# Side-chain preferences of a nanobody modelled against an acyl-CoA thioester hydrolase

The starting design was a 119-residue nanobody (VHH) that lay along a helix near the C-terminus of its target, an acyl-CoA thioester hydrolase from Arcobacteraceae. All structures and outcomes described here were computed rather than measured, and real binding may differ.

Target sequence, possibly one domain of the protein: MQIRVYYEDTDAGGVVYHANYLKYCERARSEFFFQAGLTPVIDDAHFVIRKMDCDFLKSAFFADMLDVTSRIEIINRASFVMIQEIKRNGEVLFRTRATLVLAKDGKPKKIDSNIKDLLQSLFAKIEQ

Starting design: EVQLVESGGGLVQPGGSLTLSCAASGFTVSSYPMAWYRQAPGKKRELVAGILRDGRLYYMDSVKGRFTISRDNAKNSVYLQMNSLRAEDTAVYYCATLEDEGDISEFVWGQGTLVTVSS

Residues are numbered sequentially along each chain, without an antibody numbering scheme.

The binder's CDR2 met the target helix around Ser113, Asn114, Asp117 and Leu118, and its Arg56 formed a salt bridge with Asp43 in a target loop. CDR1 also touched target Asp117, while CDR3 reached from the helix to the strand bearing target Ile74 and Ile75. The framework extended the interface to the target's Gln35, Ala36, Ser121, Ile126 and Gln128. Each variant was compared with its parent sequence, the best-ranked design at that point.

## CDR1 and CDR3 along the helix and strand

Editing binder Pro33 to Leu replaced a CDR1 residue that rested against target Asp117. The variant ranked far better and became the parent sequence. Leu33 still packed against Asp117, but contacts appeared elsewhere: binder Leu52 met target Asn114, and binder Gln39 and Ser105 gained hydrogen bonds to target Gln128 and Gln120, respectively. Exchanging the constrained proline ring for a longer nonpolar side chain may have let the loops settle more closely on the helix.

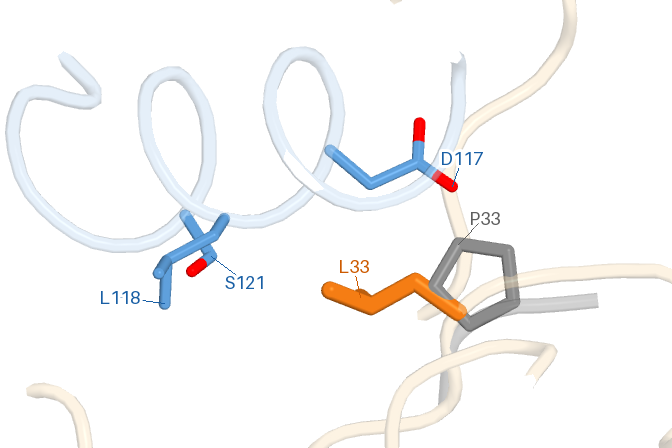
Pro33 to Leu near target Asp117, Leu118 and Ser121, with the old side chain in gray, the new one in orange and target residues in blue. The close-ups each come from a single predicted structure, whose polar contacts are dashed; only those that persist from model to model count as bonds in the text.

In CDR3, Leu98 to Arg altered another binder residue lying against target Asp117. Predicted binding weakened. Arg98 leaned on target Gln120 and formed no salt bridge with Asp117, while CDR3 lost its packing on target Ile74 and its backbone hydrogen bond to Gln120. The long side chain probably disturbed the loop.

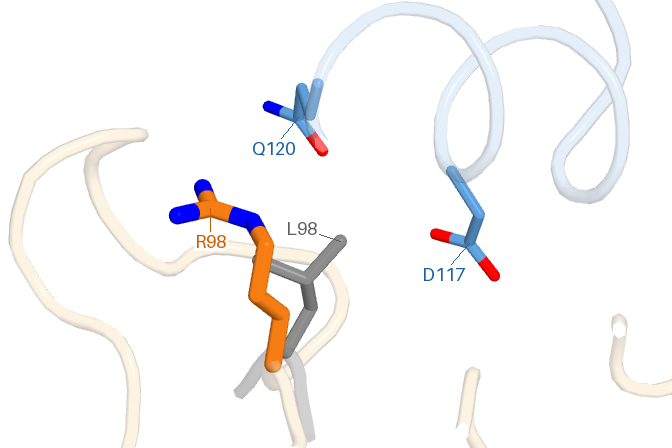
Leu98 to Arg, with target Asp117 and Gln120.

Binder Asp103, which touched Ile74 on the target strand, was changed to Tyr. The ranking was essentially unchanged, and the edit was not kept. Tyr103 retained that contact and made a backbone-to-backbone hydrogen bond with target Ile75. The hydrogen bonds recently gained by binder Gln39 and Ser105 disappeared, so gains and losses may have cancelled.

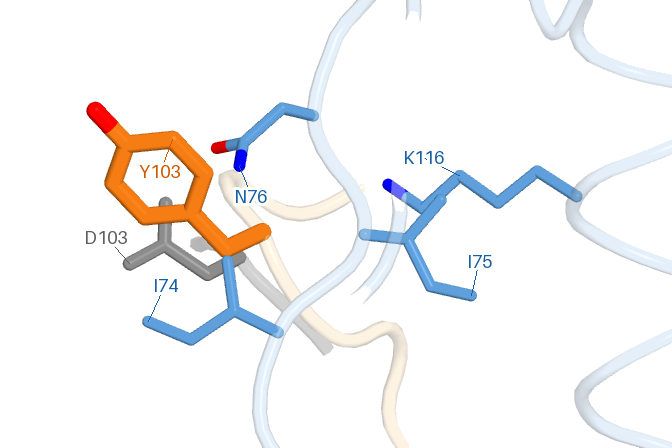
Asp103 to Tyr beside target Ile74, Ile75, Asn76 and Lys116.

The neighbouring edit, Ile104 to Thr, shortened a side chain that lay across target Glu73, Ile74 and Ile75. This variant was predicted to bind about as tightly as the parent sequence. Thr104 only grazed target Glu73 and Gln120, suggesting that hydrophobic packing against the strand contributed little at this position.

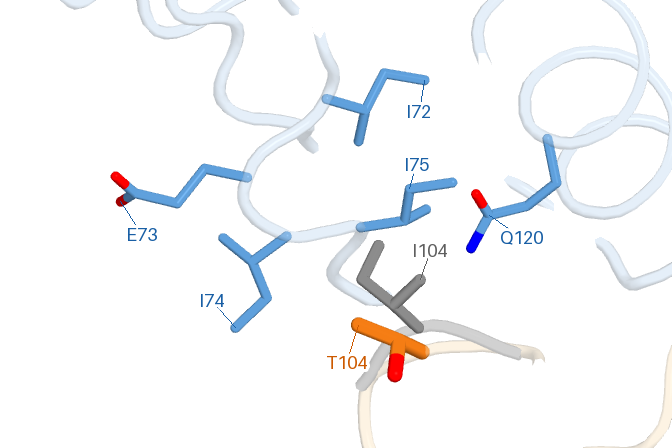
Ile104 to Thr, with target residues Ile72 through Ile75 and Gln120.

## CDR2 and CDR3 around Asn114, Leu118 and Gln120

Binder Arg53 formed a salt bridge with target Asp117, packed against Ser113 and hydrogen-bonded through its backbone to Asn114. With the edit Arg53 to Asn, the design ranked far worse. The nanobody could no longer be placed reliably on the target. Asparagine is short and neutral, so loss of the charge pair was a plausible cause.

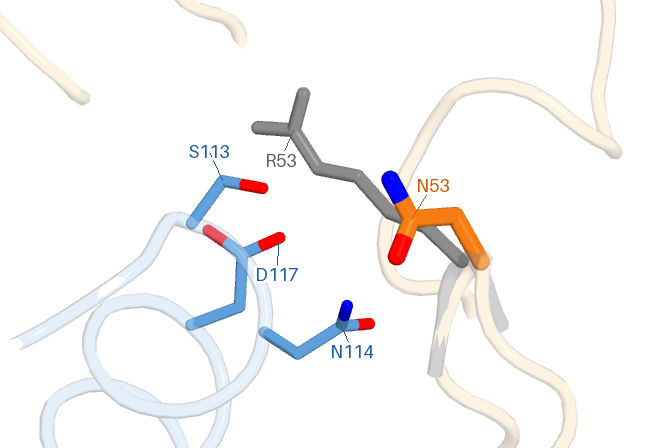
Arg53 to Asn, laid onto the pose of the parent sequence, with target Ser113, Asn114 and Asp117.

Leu52 to Met changed the CDR2 residue seated against target Asn114 and Leu118. The result was expected to be a weaker binder. Met52 touched the same residues, so the contacts did not explain the decline, although a flexible methionine may cost more to hold in place than a branched leucine.

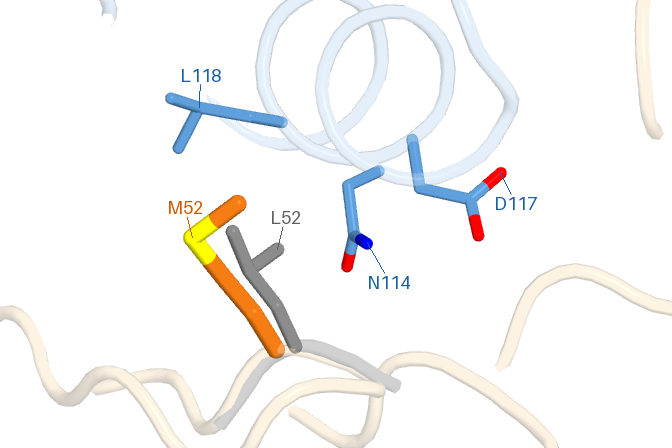
Leu52 to Met beside target Asn114, Asp117 and Leu118.

In CDR3, Ser105 to Leu replaced a residue that hydrogen-bonded to target Gln120 through both backbone and side chain. Predicted affinity stayed about level. Leu105 kept the backbone bond and packed against target Lys116, Asp117 and Gln120, which perhaps compensated for the missing hydroxyl.

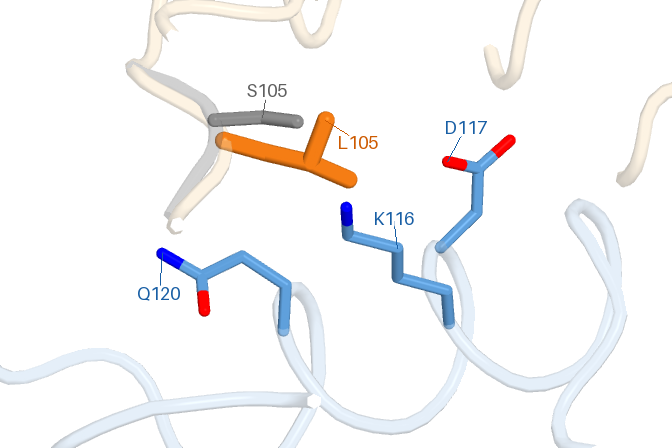
Ser105 to Leu, with target Lys116, Asp117 and Gln120.

Tyr58 to Met removed a CDR2 aromatic residue that lay against target Leu38, Leu118 and Leu122 and hydrogen-bonded to Ser121. The variant was predicted to bind far more weakly. Met58 reached Leu38 and Leu118 but neither Ser121 nor Leu122, and binder Leu52 lost contact with target Asn114. A broad, rigid ring probably covered this leucine-rich patch better than a thin chain could.

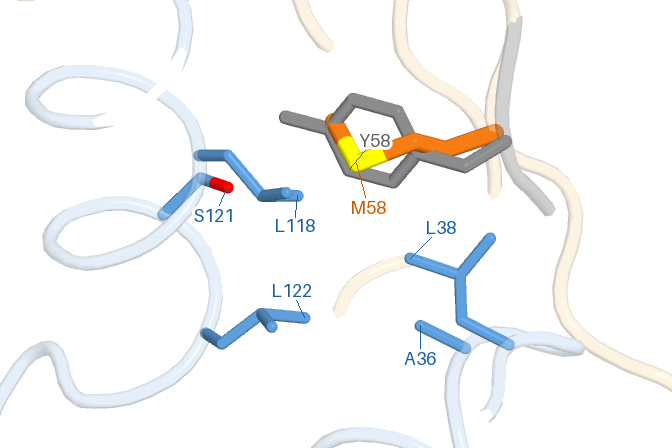
Tyr58 to Met among target Ala36, Leu38, Leu118, Ser121 and Leu122.

Leu98 to Asn put a polar group of similar size where the binder's leucine met target Asp117. It ranked on a par with the parent sequence. Asn98 hydrogen-bonded to target Asp117 and Gln120, while binder Ser105 lost its backbone bond to Gln120. Polar contacts could apparently stand in for packing here, with no net benefit.

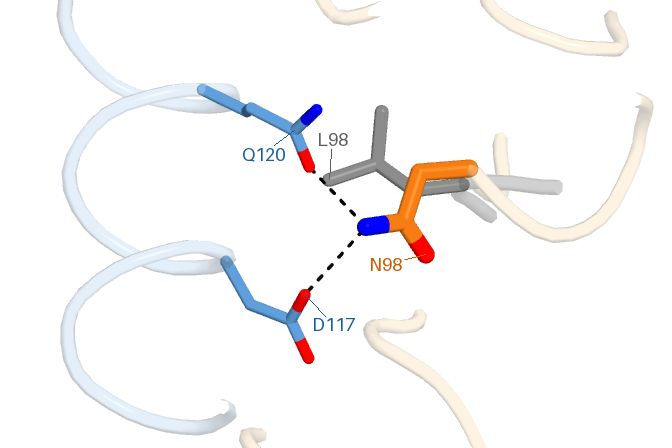
Leu98 to Asn beside target Asp117 and Gln120.

Binder Ile104, in contact with target Glu73, Ile74 and Ile75, was next changed to Gln. Expected binding strength hardly moved. Gln104 traded that packing for a hydrogen bond to the backbone of Glu73. Together with the threonine variant, this suggested a permissive position.

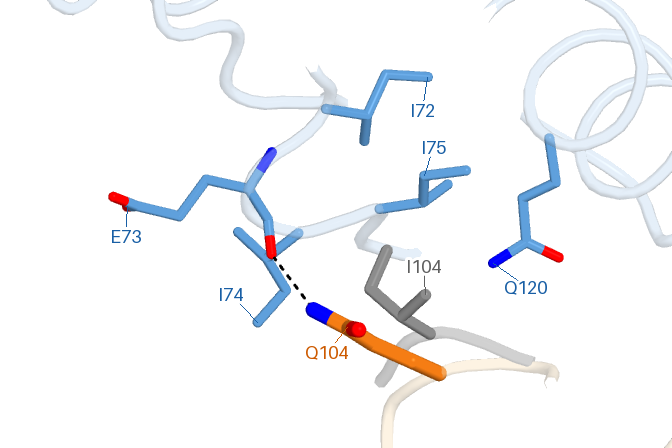
Ile104 to Gln, with target residues Ile72 through Ile75 and Gln120.

Leu52 to Gly removed the binder side chain that bridged target Asn114 and Leu118. The design ranked far worse, and its position on the target became uncertain. Glycine would be expected to leave a gap and loosen CDR2. Since methionine had also fallen short, both the bulk and the shape of leucine seemed to matter.

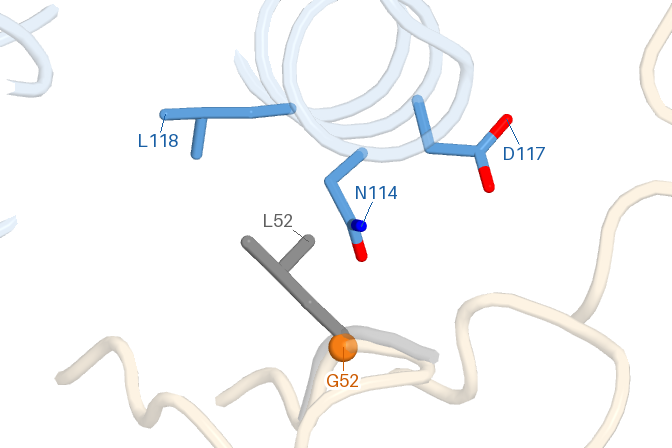
Leu52 to Gly, laid onto the pose of the parent sequence, with target Asn114, Asp117 and Leu118.

Leu98 to Val shortened the CDR3 side chain adjoining target Asp117. The variant was expected to be a comparable binder, and the parent sequence still carried only the Leu33 edit. Val98 packed against target Gln120 instead, and CDR3 lost contact with target Ile74. Arginine had produced similar shifts with a worse outcome, which pointed to its size or charge as the likelier problem.

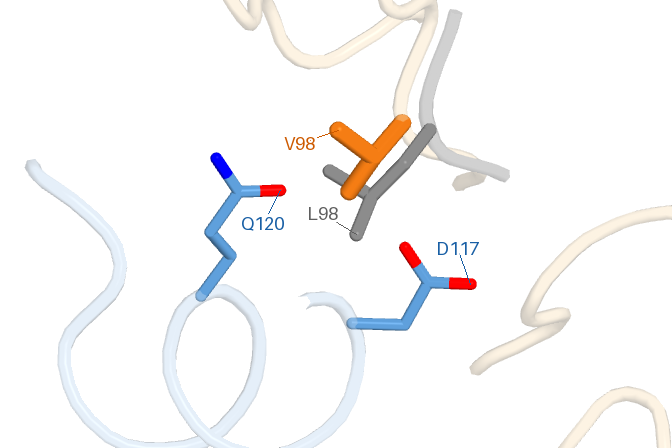
Leu98 to Val near target Asp117 and Gln120.

## The helix face and its flanking loops

In CDR1, Tyr32 to Arg changed a residue that had no stable contact with the target. This variant ranked better and became the parent sequence. Arg32 only brushed target Asp117, while the backbone of binder Leu33 gained a hydrogen bond to that residue and binder Gln39 lost its bond to target Gln128. A positive charge near the aspartate may have helped, although so slight a contact left the explanation tentative.

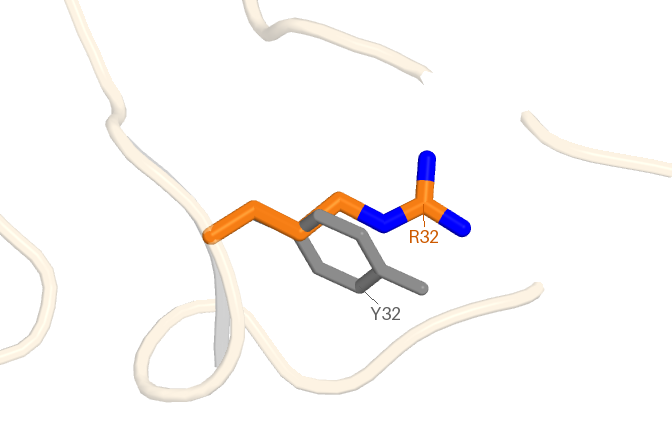
Tyr32 to Arg, with no target residue close enough to be drawn.

Tyr58 to Ile placed a branched aliphatic residue where the binder's tyrosine contacted target Leu38, Leu118, Ser121 and Leu122. Weaker binding was predicted. Ile58 retained only Leu118, and backbone hydrogen bonds were lost between binder Leu33 and target Asp117 and between binder Tyr59 and target Gly37. As with methionine, hydrophobicity without the reach of the ring appeared insufficient.

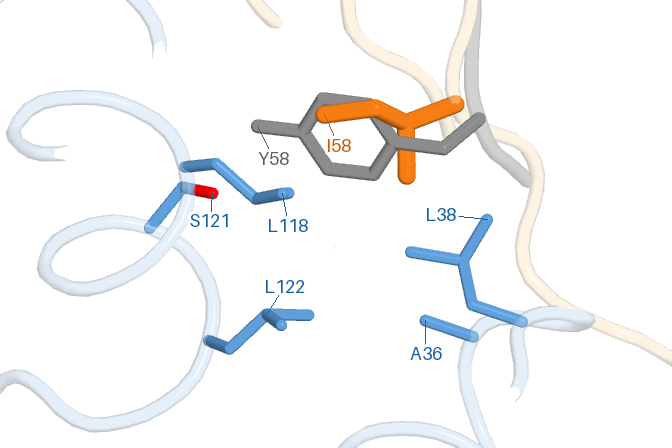
Tyr58 to Ile among target Ala36, Leu38, Leu118, Ser121 and Leu122.

Binder Asp54 packed against target Asn114 and hydrogen-bonded to it through both backbone and side chain. Changing Asp54 to Leu gave what was expected to be a much weaker binder. No dependable arrangement of the complex emerged. A leucine side chain cannot hydrogen-bond to the asparagine amide, and it may also have altered the CDR2 turn.

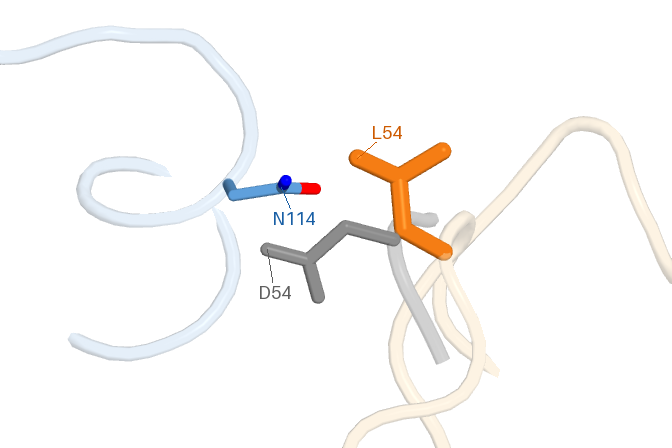
Asp54 to Leu, laid onto the pose of the parent sequence, with target Asn114.

Phe107 to Leu trimmed a CDR3 residue that rested on target Ala124, in the loop beyond the helix. The variant was predicted to bind more tightly and was carried forward as the parent sequence. Leu107 kept that contact, and binder Leu47 and Tyr58 now reached target Ala36. Binder Tyr37 moved its hydrogen bond from the backbone of target Ser121 to the side chain, while Tyr58 gave up Ser121 and Leu122. The smaller residue may have allowed the binder to reseat, and those particular Tyr58 contacts appeared dispensable.

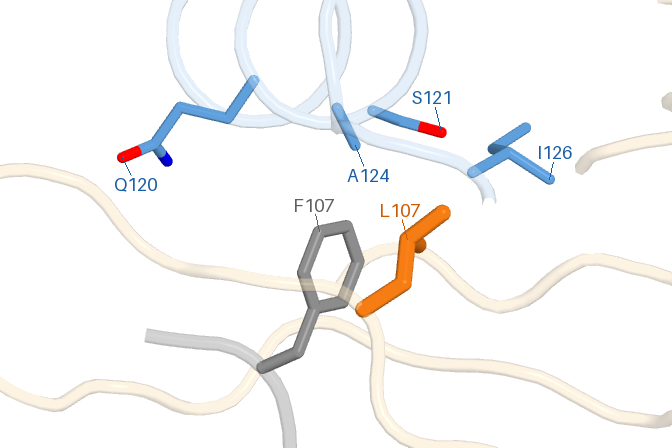
Phe107 to Leu, with target Gln120, Ser121, Ala124 and Ile126.

Leu98 to Tyr introduced a ring where the binder's leucine now touched target Asp117 and Gln120. It ranked far worse. Tyr98 packed against target Gln120 and Ser121 and hydrogen-bonded to the Ser121 backbone, and binder Tyr58 regained its bond to that serine. However, binder Leu47 and Tyr58 lost target Ala36, and binder Leu52 lost target Asn114. As with arginine, a large side chain probably disrupted the surrounding fit.

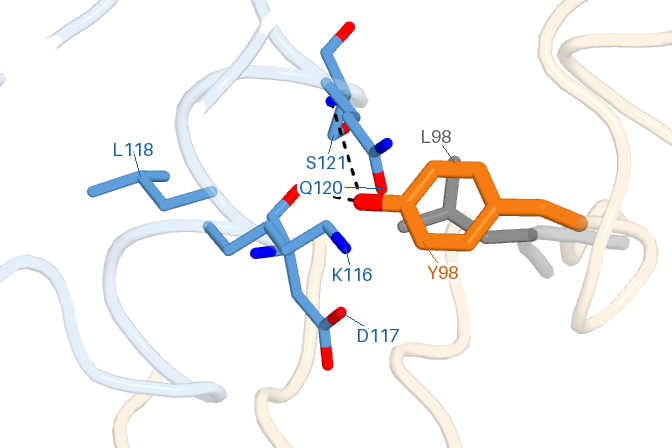
Leu98 to Tyr among target Lys116, Asp117, Leu118, Gln120 and Ser121.

## The interface as a whole

The best design combined Pro33 to Leu, Tyr32 to Arg and Phe107 to Leu. It ranked far better than the starting design, and its interface was predicted with confidence.

Final sequence: EVQLVESGGGLVQPGGSLTLSCAASGFTVSSRLMAWYRQAPGKKRELVAGILRDGRLYYMDSVKGRFTISRDNAKNSVYLQMNSLRAEDTAVYYCATLEDEGDISELVWGQGTLVTVSS

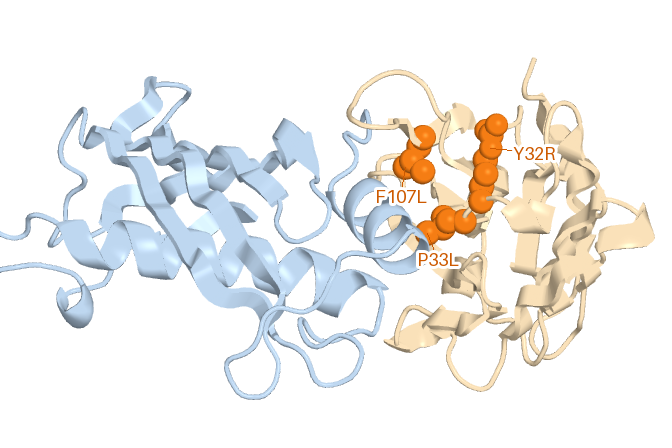
The final complex, with the target in pale blue, the binder in pale orange and the side chains that differ from the start as orange spheres.

The predictions favored a binder anchored by CDR2 on the target helix, with Leu52 against target Asn114 and Leu118, a positive Arg53 paired with target Asp117, a hydrogen-bonding Asp54 at Asn114, and an aromatic Tyr58 over target Leu38 and Leu118. Around this core, they preferred arginine at binder position 32 and leucine at 33, both near Asp117, and leucine over phenylalanine at 107, against target Ala124. Binder positions 103 to 105 tolerated the edits tried without improving, and position 98 accepted compact residues, whether polar or nonpolar. The changes to avoid, on these predictions, were a long or bulky side chain at 98, a flexible or absent one at 52, loss of the charged residues at 53 and 54, and removal of the ring at 58.